Side-chain replacements in a nanobody directed at a metallophosphoesterase

The target is a metallophosphoesterase from Pseudomonadota, or possibly one domain of it: MQDAVRRVEAPGPVAVIGDIHGEAGLLARLLERLPEDALVVCVGDLGDRGPDTRGVLDRLIERGAVGVLGNHDLWLRDWAVGRGFDRMALTPSMGGVTTLQSYGVKPGDIEAQAPRVPEHHRRWLAALPVALDLVVAGQPWWVIHAGVPLHVRFPPGIELAELVPWLAREAPEALLWPKTPPDMMIPVDRPVIMGHQPQPRPLDLGHLIAVDTGSGRGGALSALLLPERRFLTIR

The starting nanobody, numbered sequentially along its chain rather than by an antibody scheme, is: DVQLQESGGGLVQAGGSLRLSCAASGSIDSFNLMGWWRQAPGKEREFVARISIVGITKLADSVKGRFTISIDSAENTLALQMNRLKPEDTAVYYCFANRNAQYWGQGTQVTVSS

Folding the sequences together gives this model.
Amino acid sequence: MQDAVRRVEAPGPVAVIGDIHGEAGLLARLLERLPEDALVVCVGDLGDRGPDTRGVLDRLIERGAVGVLGNHDLWLRDWAVGRGFDRMALTPSMGGVTTLQSYGVKPGDIEAQAPRVPEHHRRWLAALPVALDLVVAGQPWWVIHAGVPLHVRFPPGIELAELVPWLAREAPEALLWPKTPPDMMIPVDRPVIMGHQPQPRPLDLGHLIAVDTGSGRGGALSALLLPERRFLTIR
Amino acid sequence: DVQLQESGGGLVQAGGSLRLSCAASGSIDSFNLMGWWRQAPGKEREFVARISIVGITKLADSVKGRFTISIDSAENTLALQMNRLKPEDTAVYYCFANRNAQYWGQGTQVTVSS
Repeated sequence: MQDAVRRVEAPGPVAVIGDIHGEAGLLARLLERLPEDALVVCVGDLGDRGPDTRGVLDRLIERGAVGVLGNHDLWLRDWAVGRGFDRMALTPSMGGVTTLQSYGVKPGDIEAQAPRVPEHHRRWLAALPVALDLVVAGQPWWVIHAGVPLHVRFPPGIELAELVPWLAREAPEALLWPKTPPDMMIPVDRPVIMGHQPQPRPLDLGHLIAVDTGSGRGGALSALLLPERRFLTIR
Repeated sequence: DVQLQESGGGLVQAGGSLRLSCAASGSIDSFNLMGWWRQAPGKEREFVARISIVGITKLADSVKGRFTISIDSAENTLALQMNRLKPEDTAVYYCFANRNAQYWGQGTQVTVSS
């Protein structure tokens, strides 16, 4: 079915974009700042809260983007592929009503309206891994929506290089849901780029890079530019 | 492991036409994005055209109305139709594809004489 870990290689340039949360306007402006040959990588949380989740996916797919699942993408993927509708999406904390509106969903049976999601959106969502094994100009990275929290459970004796692949396969929720601060992450076998936890500005803590700057909640949209390892922020 | 092979370059007089093709060793329908870039002597490589897996295209402003990009899934090729060619279009043209990695062809020379 879907791979829990997907490997992607590029010589650069690469832009790893933080949580977008339906802010198609911010995304469009960010993409205009990139070279046309830049690989776009998203950290998940494409929709909810902001007004135009459909427009976000349109732009990402047109641009040939890759990425990972965020916790907000789970209900959207599952609904789009016909696995049912999780009503948690309707809560104010999830903010999924705006995602449904962007696909033209009308009052009534939301589950039956999944065909309003275009087939190419469904395919793209269904292919998203939990973790991205990203190599840029020979430098290895992990892209993981919630990072690898300090208190995550794993088998005794596991090799460090096997930890992320094991979690992505056996405990993917631990890489999507925990609200662990960026400074409480396990150093793994390579630097991790994450979203999920909005910061006032992007952070580079060495072994962890946080690129969520609050898009969808009145904040900015940020990207990590590789191999240069510098940030681009659109307000 | 993907290999991209360009063909169709050559010498043409201004106002003429050429059609470039790019053959892929794997299924062309597996790429997220394909396109054409070009590089003139002494200049940086520049974007010409791209096409997404769903057929949405973008062209550089300098070639809009003159160039058309397309995919032929049956022949497993990417094409660039170049009409009303100008001396400024003289460059090496590179095929590009994106999937699990970024792939570039070796390039084909297009020369437009005045």

All structures and binding outcomes described here are computed predictions, not measurements.

1. The first candidate changes alanine 101 to lysine in CDR3, where the alanine rests against the target's Glu9. With this replacement, binding is likely to be comparable, and the starting design remains the incumbent. The lysine lies against Glu9 too but forms no salt bridge, which may be why its charge adds nothing.

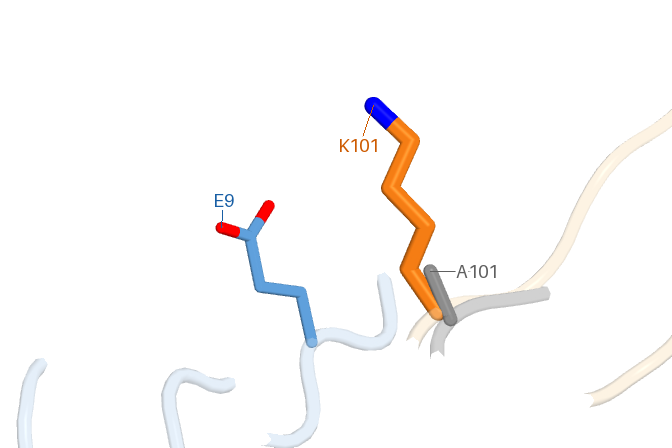
Alanine 101 to lysine beside the target's Glu9, with the old side chain in gray, the new one in orange and target residues in blue. These views use one predicted model apiece and draw its polar contacts as dashes; the text goes by what most predictions agree on, which may be fewer bonds.

2. Next comes glutamine 102 to threonine. This CDR3 residue lies against the target's Ala10 and Pro11, hydrogen-bonds to the backbone of Asp37, and pairs its own backbone with that of Glu9. The target is predicted to find this a far looser partner, and the incumbent stays. The candidate cannot be placed reliably; a short, branched side chain may be unable to fill the space glutamine occupies.

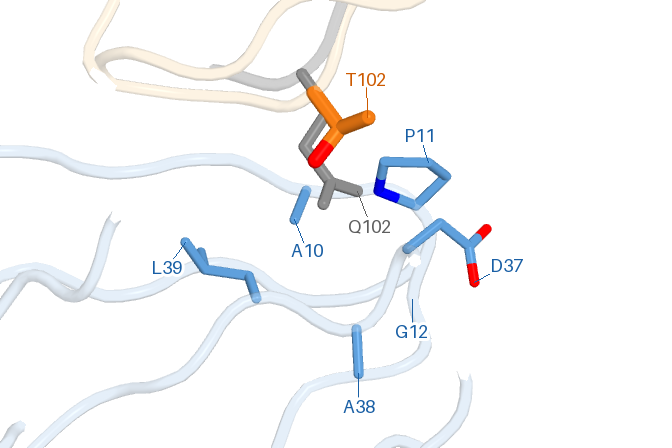
Glutamine 102 to threonine, with the target's Ala10, Pro11 and Asp37.

3. This candidate changes asparagine 100 to aspartate, at a CDR3 position whose backbone hydrogen-bonds to that of the target's Glu9. The modelled complex appears more stable than the incumbent, and the replacement is carried forward. The backbone bond persists and nothing new forms, so the contacts do not explain the gain.

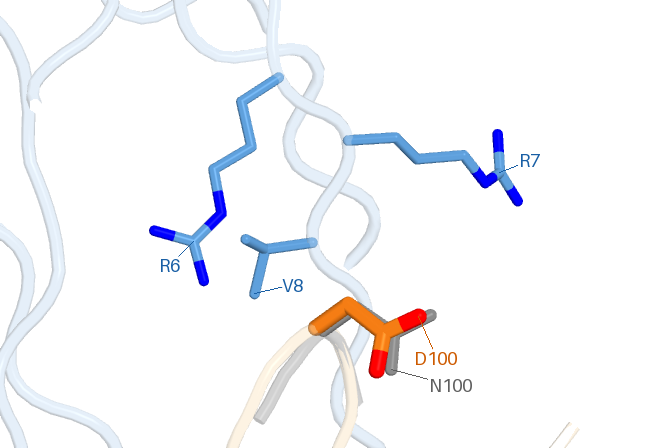
Asparagine 100 to aspartate, near the target's Arg6, Arg7 and Val8.

4. Two CDR2 replacements come together, valine 54 to phenylalanine and lysine 58 to serine. The valine touches the target's His120, while the lysine lies along Glu36 and forms a salt bridge with it. If both are made, binding is likely to be much poorer, and neither is kept. No dependable arrangement of the complex emerges. The bulky ring, the removal of the positive charge, or both could be responsible.

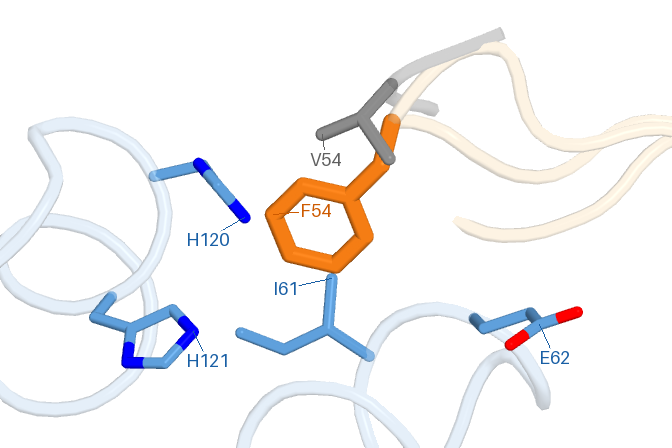
Valine 54 to phenylalanine, overlaid on the earlier design's pose, with the target's Ile61, Glu62 and His120.

5. Another CDR2 pair is arginine 50 to tyrosine and isoleucine 53 to glutamate. The arginine forms a salt bridge with the target's Glu36 and a hydrogen bond to the backbone of Glu62, though it sits near the like-charged Arg63. The isoleucine only grazes the target's Ile61. The target is expected to find this a much looser partner, so the incumbent stands. Its position on the target is uncertain. Removing a positive charge and adding a negative one plausibly suits these acidic surroundings badly, but the two effects cannot be separated.

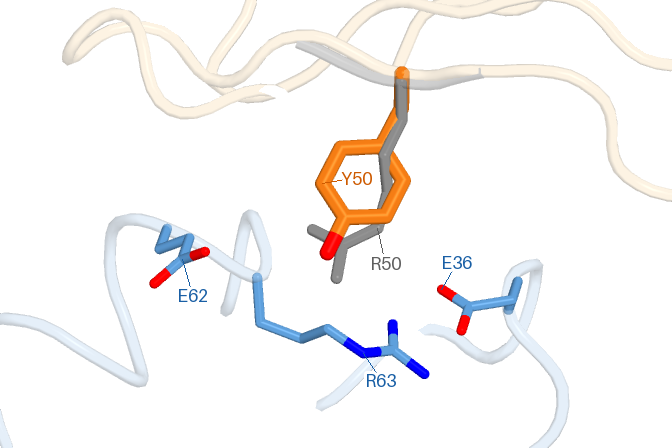
Arginine 50 to tyrosine, overlaid on the earlier design's pose, with the target's Glu36, Glu62 and Arg63.

6. The sixth candidate changes glutamine 102 to methionine. In the incumbent, the glutamine meets the target's Ala10 and Pro11 and bonds to the Asp37 backbone. The computed complex appears far less stable, and the replacement is dropped. No trustworthy binding geometry is found. Methionine has similar reach but no amide, which suggests that length alone is insufficient here.

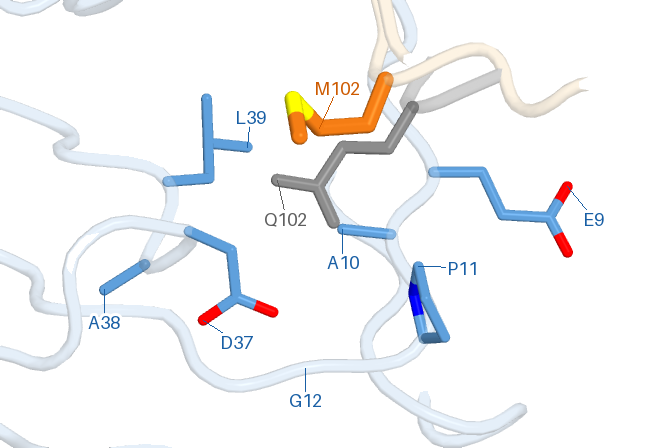
Glutamine 102 to methionine, with the target's Glu9, Ala10, Pro11 and Asp37.

7. In CDR2, isoleucine 56 to valine shortens a side chain that rests on the target's Glu62. Binding is likely to be better, and this candidate becomes the incumbent. Valine keeps the same contact with one carbon fewer. It may fit more easily beside the glutamate, although the contacts show no clear cause.

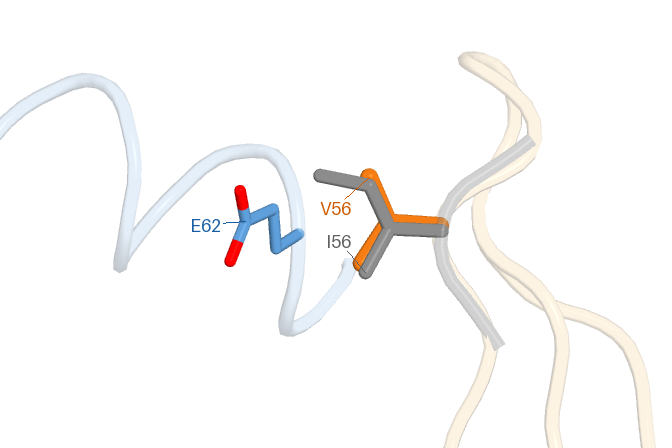
Isoleucine 56 to valine, beside the target's Glu62.

8. Glutamine 102 to aspartate alters the residue that lies over the target's Ala10 and Pro11 and bonds to the Asp37 backbone. The target is predicted to find this a far looser partner, and glutamine is retained. The model settles on no reliable complex. Aspartate is shorter, cannot donate a hydrogen bond and would bring negative charge near the target's Asp37, so polarity alone does not seem enough either.

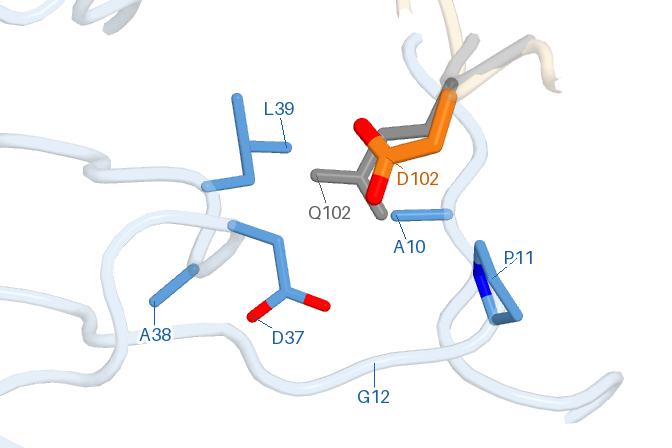
Glutamine 102 to aspartate, overlaid on the earlier design's pose, with the target's Ala10, Pro11 and Asp37.

9. The ninth candidate changes glutamine 102 to isoleucine, at the same contact with the target's Ala10, Pro11 and Asp37. The modelled complex appears much less stable than the incumbent, which stays. Placement is again unreliable. Threonine, methionine, aspartate and isoleucine all lack glutamine's combination of reach and a neutral amide, and that combination is probably what the site favors.

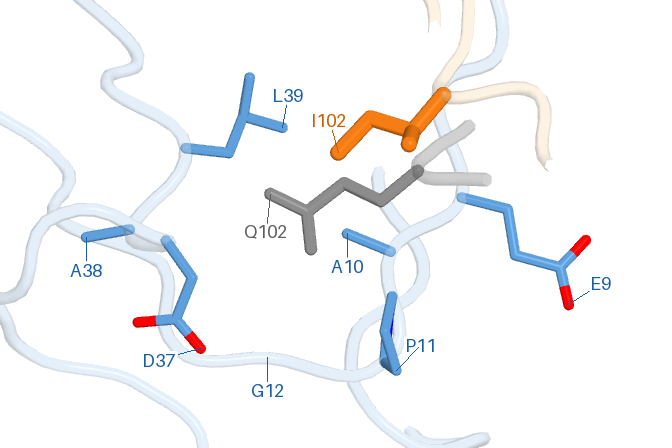
Glutamine 102 to isoleucine, with the target's Ala10, Pro11, Asp37 and Leu39.

10. In CDR3, asparagine 98 to arginine lengthens a residue that in the incumbent only brushes the target's Leu39 and Gly64. Binding is likely to be better, and the arginine is carried forward. It hydrogen-bonds to the backbone of the target's Asp37 and lies against Leu39, while the binder's Asp100 gains a salt bridge with the target's Arg6. Meanwhile the binder's Leu33 draws away from the target's Arg63, and its Gln102 loses the bond to Asp37. Arginine's long stem and hydrogen-bonding tip apparently outweigh these losses.

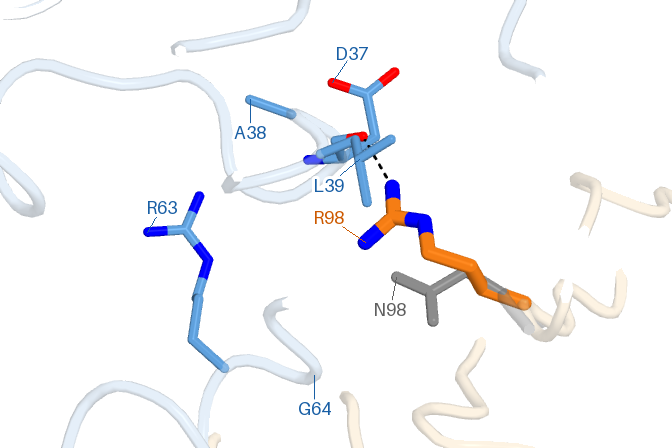
Asparagine 98 to arginine, with the target's Asp37, Ala38, Leu39, Arg63 and Gly64.

11. This candidate combines leucine 33 to threonine in CDR1 with valine 56 to tyrosine in CDR2. The leucine makes only glancing contact with the target's Glu62, Arg63 and Gly64, and the valine rests on Glu62. The target is expected to find it a much looser partner, and both replacements are discarded. No credible arrangement is obtained. Crowding by tyrosine would agree with the earlier preference for valine over isoleucine, but the threonine may equally contribute.

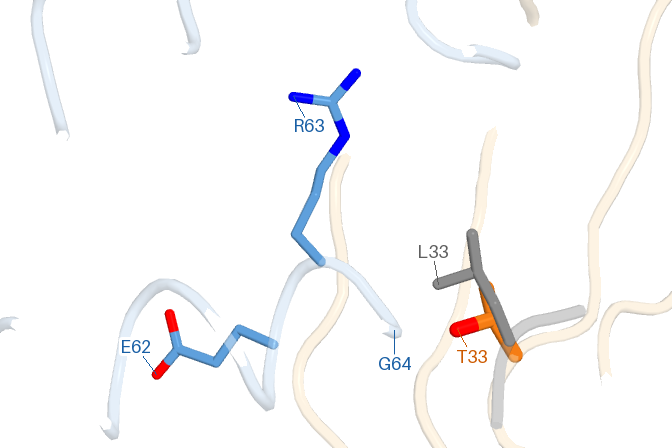
Leucine 33 to threonine, overlaid on the earlier design's pose, with the target's Glu62, Arg63 and Gly64.

12. Aspartate 100 to asparagine restores the original residue, at a position that now has a salt bridge to the target's Arg6 as well as the backbone bond to Glu9. The computed complex appears about as stable as the incumbent, which keeps its aspartate. Asparagine preserves the backbone bond and hydrogen-bonds to Arg6, so in this setting a neutral polar contact seems to serve as well as a charged one.

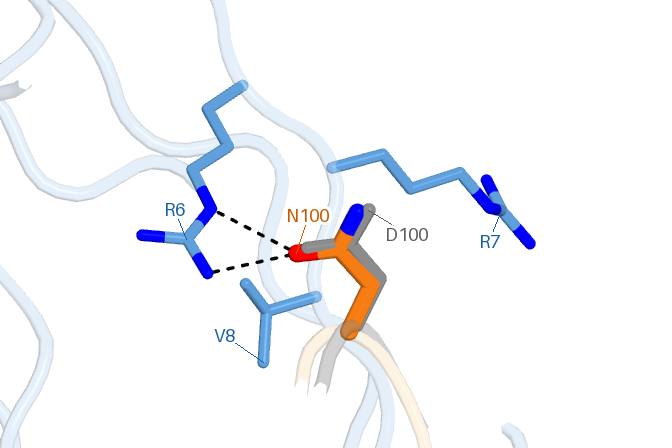
Aspartate 100 to asparagine, with the target's Arg6, Arg7 and Val8.

13. Asparagine 32 to valine in CDR1 is paired with aspartate 100 to tryptophan. The asparagine sits against the target's Gly64, and the aspartate engages Arg6 and the Glu9 backbone. With both made, binding is likely to be far poorer, and the incumbent is unchanged. The nanobody has no well-defined placement. Each replacement exchanges a small polar group for a more hydrophobic one, and either could be the cause.

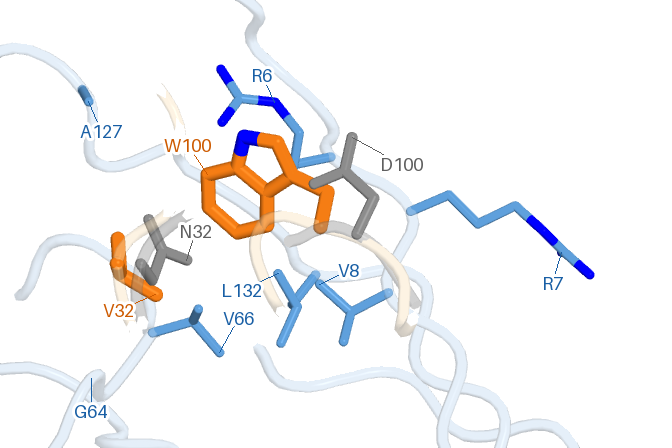
Aspartate 100 to tryptophan and asparagine 32 to valine, with target residues including Arg6, Val8 and Gly64.

14. Lysine 58 to asparagine alters the binder residue that lies along the target's Glu36 and pairs with its charge. The target is predicted to find this a far looser partner, so lysine stays. Asparagine makes no lasting contact with the target. The binder's Arg50 also loses its bond to the target's Glu62 backbone, and its Asp100 loses the salt bridge to Arg6. The lysine therefore seems to steady the wider interface, and its removal may have been enough to account for candidate 4.

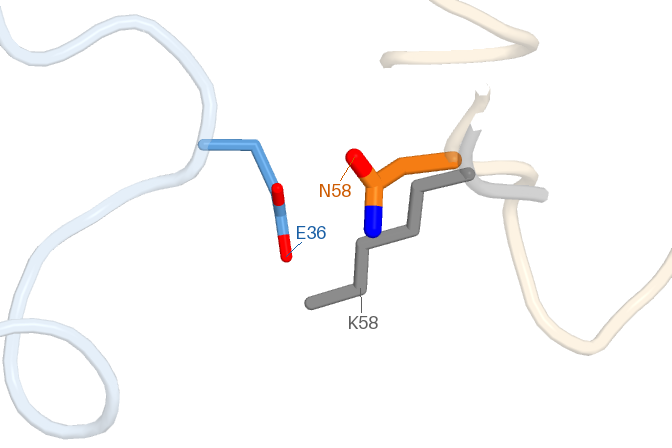
Lysine 58 to asparagine, beside the target's Glu36.

15. This candidate joins isoleucine 53 to serine with aspartate 100 to asparagine. The isoleucine just reaches the target's Ile61, and the aspartate holds Arg6 and the Glu9 backbone. The modelled complex appears more stable than the incumbent, and both replacements are carried forward. Serine still only skims Ile61, but the binder's neighboring Val54 now rests against it, while Asn100 hydrogen-bonds to Arg6 and keeps the backbone bond. Because the asparagine alone made little difference in candidate 12, serine is the likelier source of the gain, perhaps by letting CDR2 settle closer.

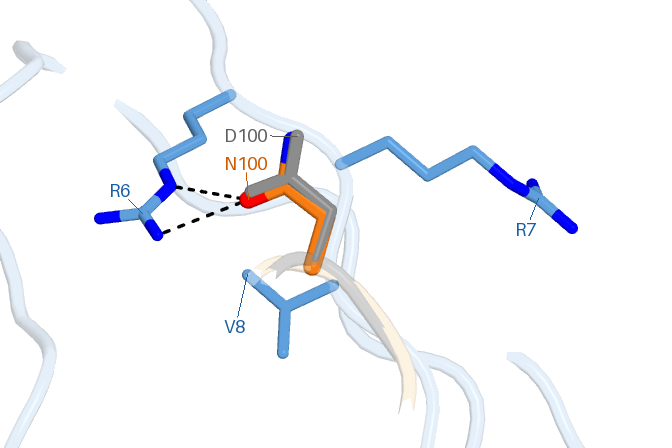
Aspartate 100 to asparagine, near the target's Arg6, Arg7 and Val8.

16. Asparagine 100 to glutamine is combined with alanine 101 to lysine. The asparagine bonds to the target's Arg6 and the Glu9 backbone, and the alanine touches Glu9. Binding is likely to be comparable, and the incumbent is retained. Glutamine keeps the backbone bond but loses Arg6, and lysine again lies against Glu9 without a salt bridge. This suggests that the backbone pairing matters more than the side-chain bond to Arg6.

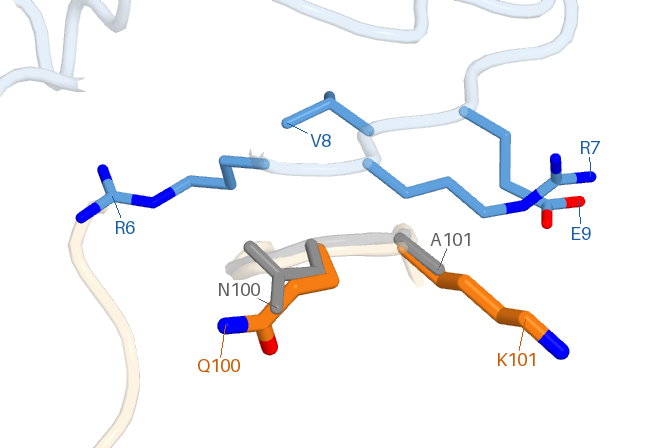
Asparagine 100 to glutamine and alanine 101 to lysine, with the target's Arg6, Arg7, Val8 and Glu9.

The best design overall is candidate 15, which has a confidently modelled interface and is predicted to bind far better than the starting nanobody. It carries isoleucine 53 to serine, isoleucine 56 to valine and asparagine 98 to arginine, with position 100 back at asparagine.

Its sequence is: DVQLQESGGGLVQAGGSLRLSCAASGSIDSFNLMGWWRQAPGKEREFVARISSVGVTKLADSVKGRFTISIDSAENTLALQMNRLKPEDTAVYYCFARRNAQYWGQGTQVTVSS

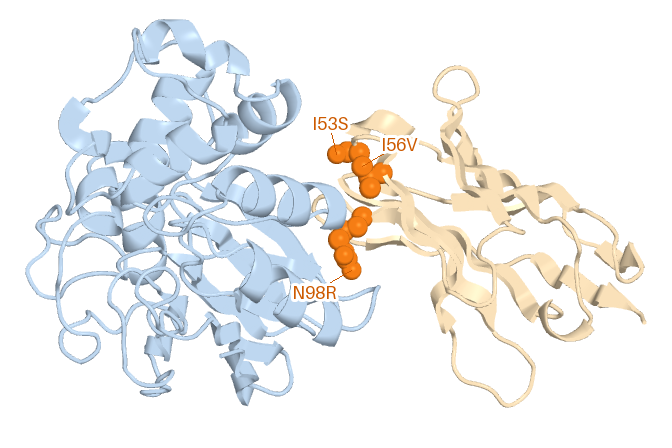
The whole final complex, with the target in pale blue, the binder in pale orange and the side chains that differ from the start as orange spheres.

Against this target, the predictions favor long, positively charged side chains at Glu36, supplied by the binder's Lys58 and Arg50, with the clearest evidence for the lysine. The binder's framework residues Trp37 and Phe47, never varied, lie against the same acidic loop. At binder position 98 the predictions favor arginine, which in the final model reaches the target's Leu39 and the backbone of Asp37 and Ala38 despite the nearby Arg63. At position 102 they favor glutamine over every alternative tried, although it finally touches only the target's Pro11, so contacts do not fully explain the preference.

Binder position 100 is predicted to accept asparagine, aspartate or glutamine, each keeping the backbone pairing with the target's Glu9, and position 101 takes alanine or lysine. Facing the target's Ile61, Glu62 and His120, small CDR2 residues are favored: serine at 53 and valine at 54 and 56. The predictions argue most clearly against replacing the binder's Lys58 with a short neutral residue or altering its Gln102. They also caution against aromatic rings at binder positions 50, 54, 56 and 100, though each was tested only alongside another replacement.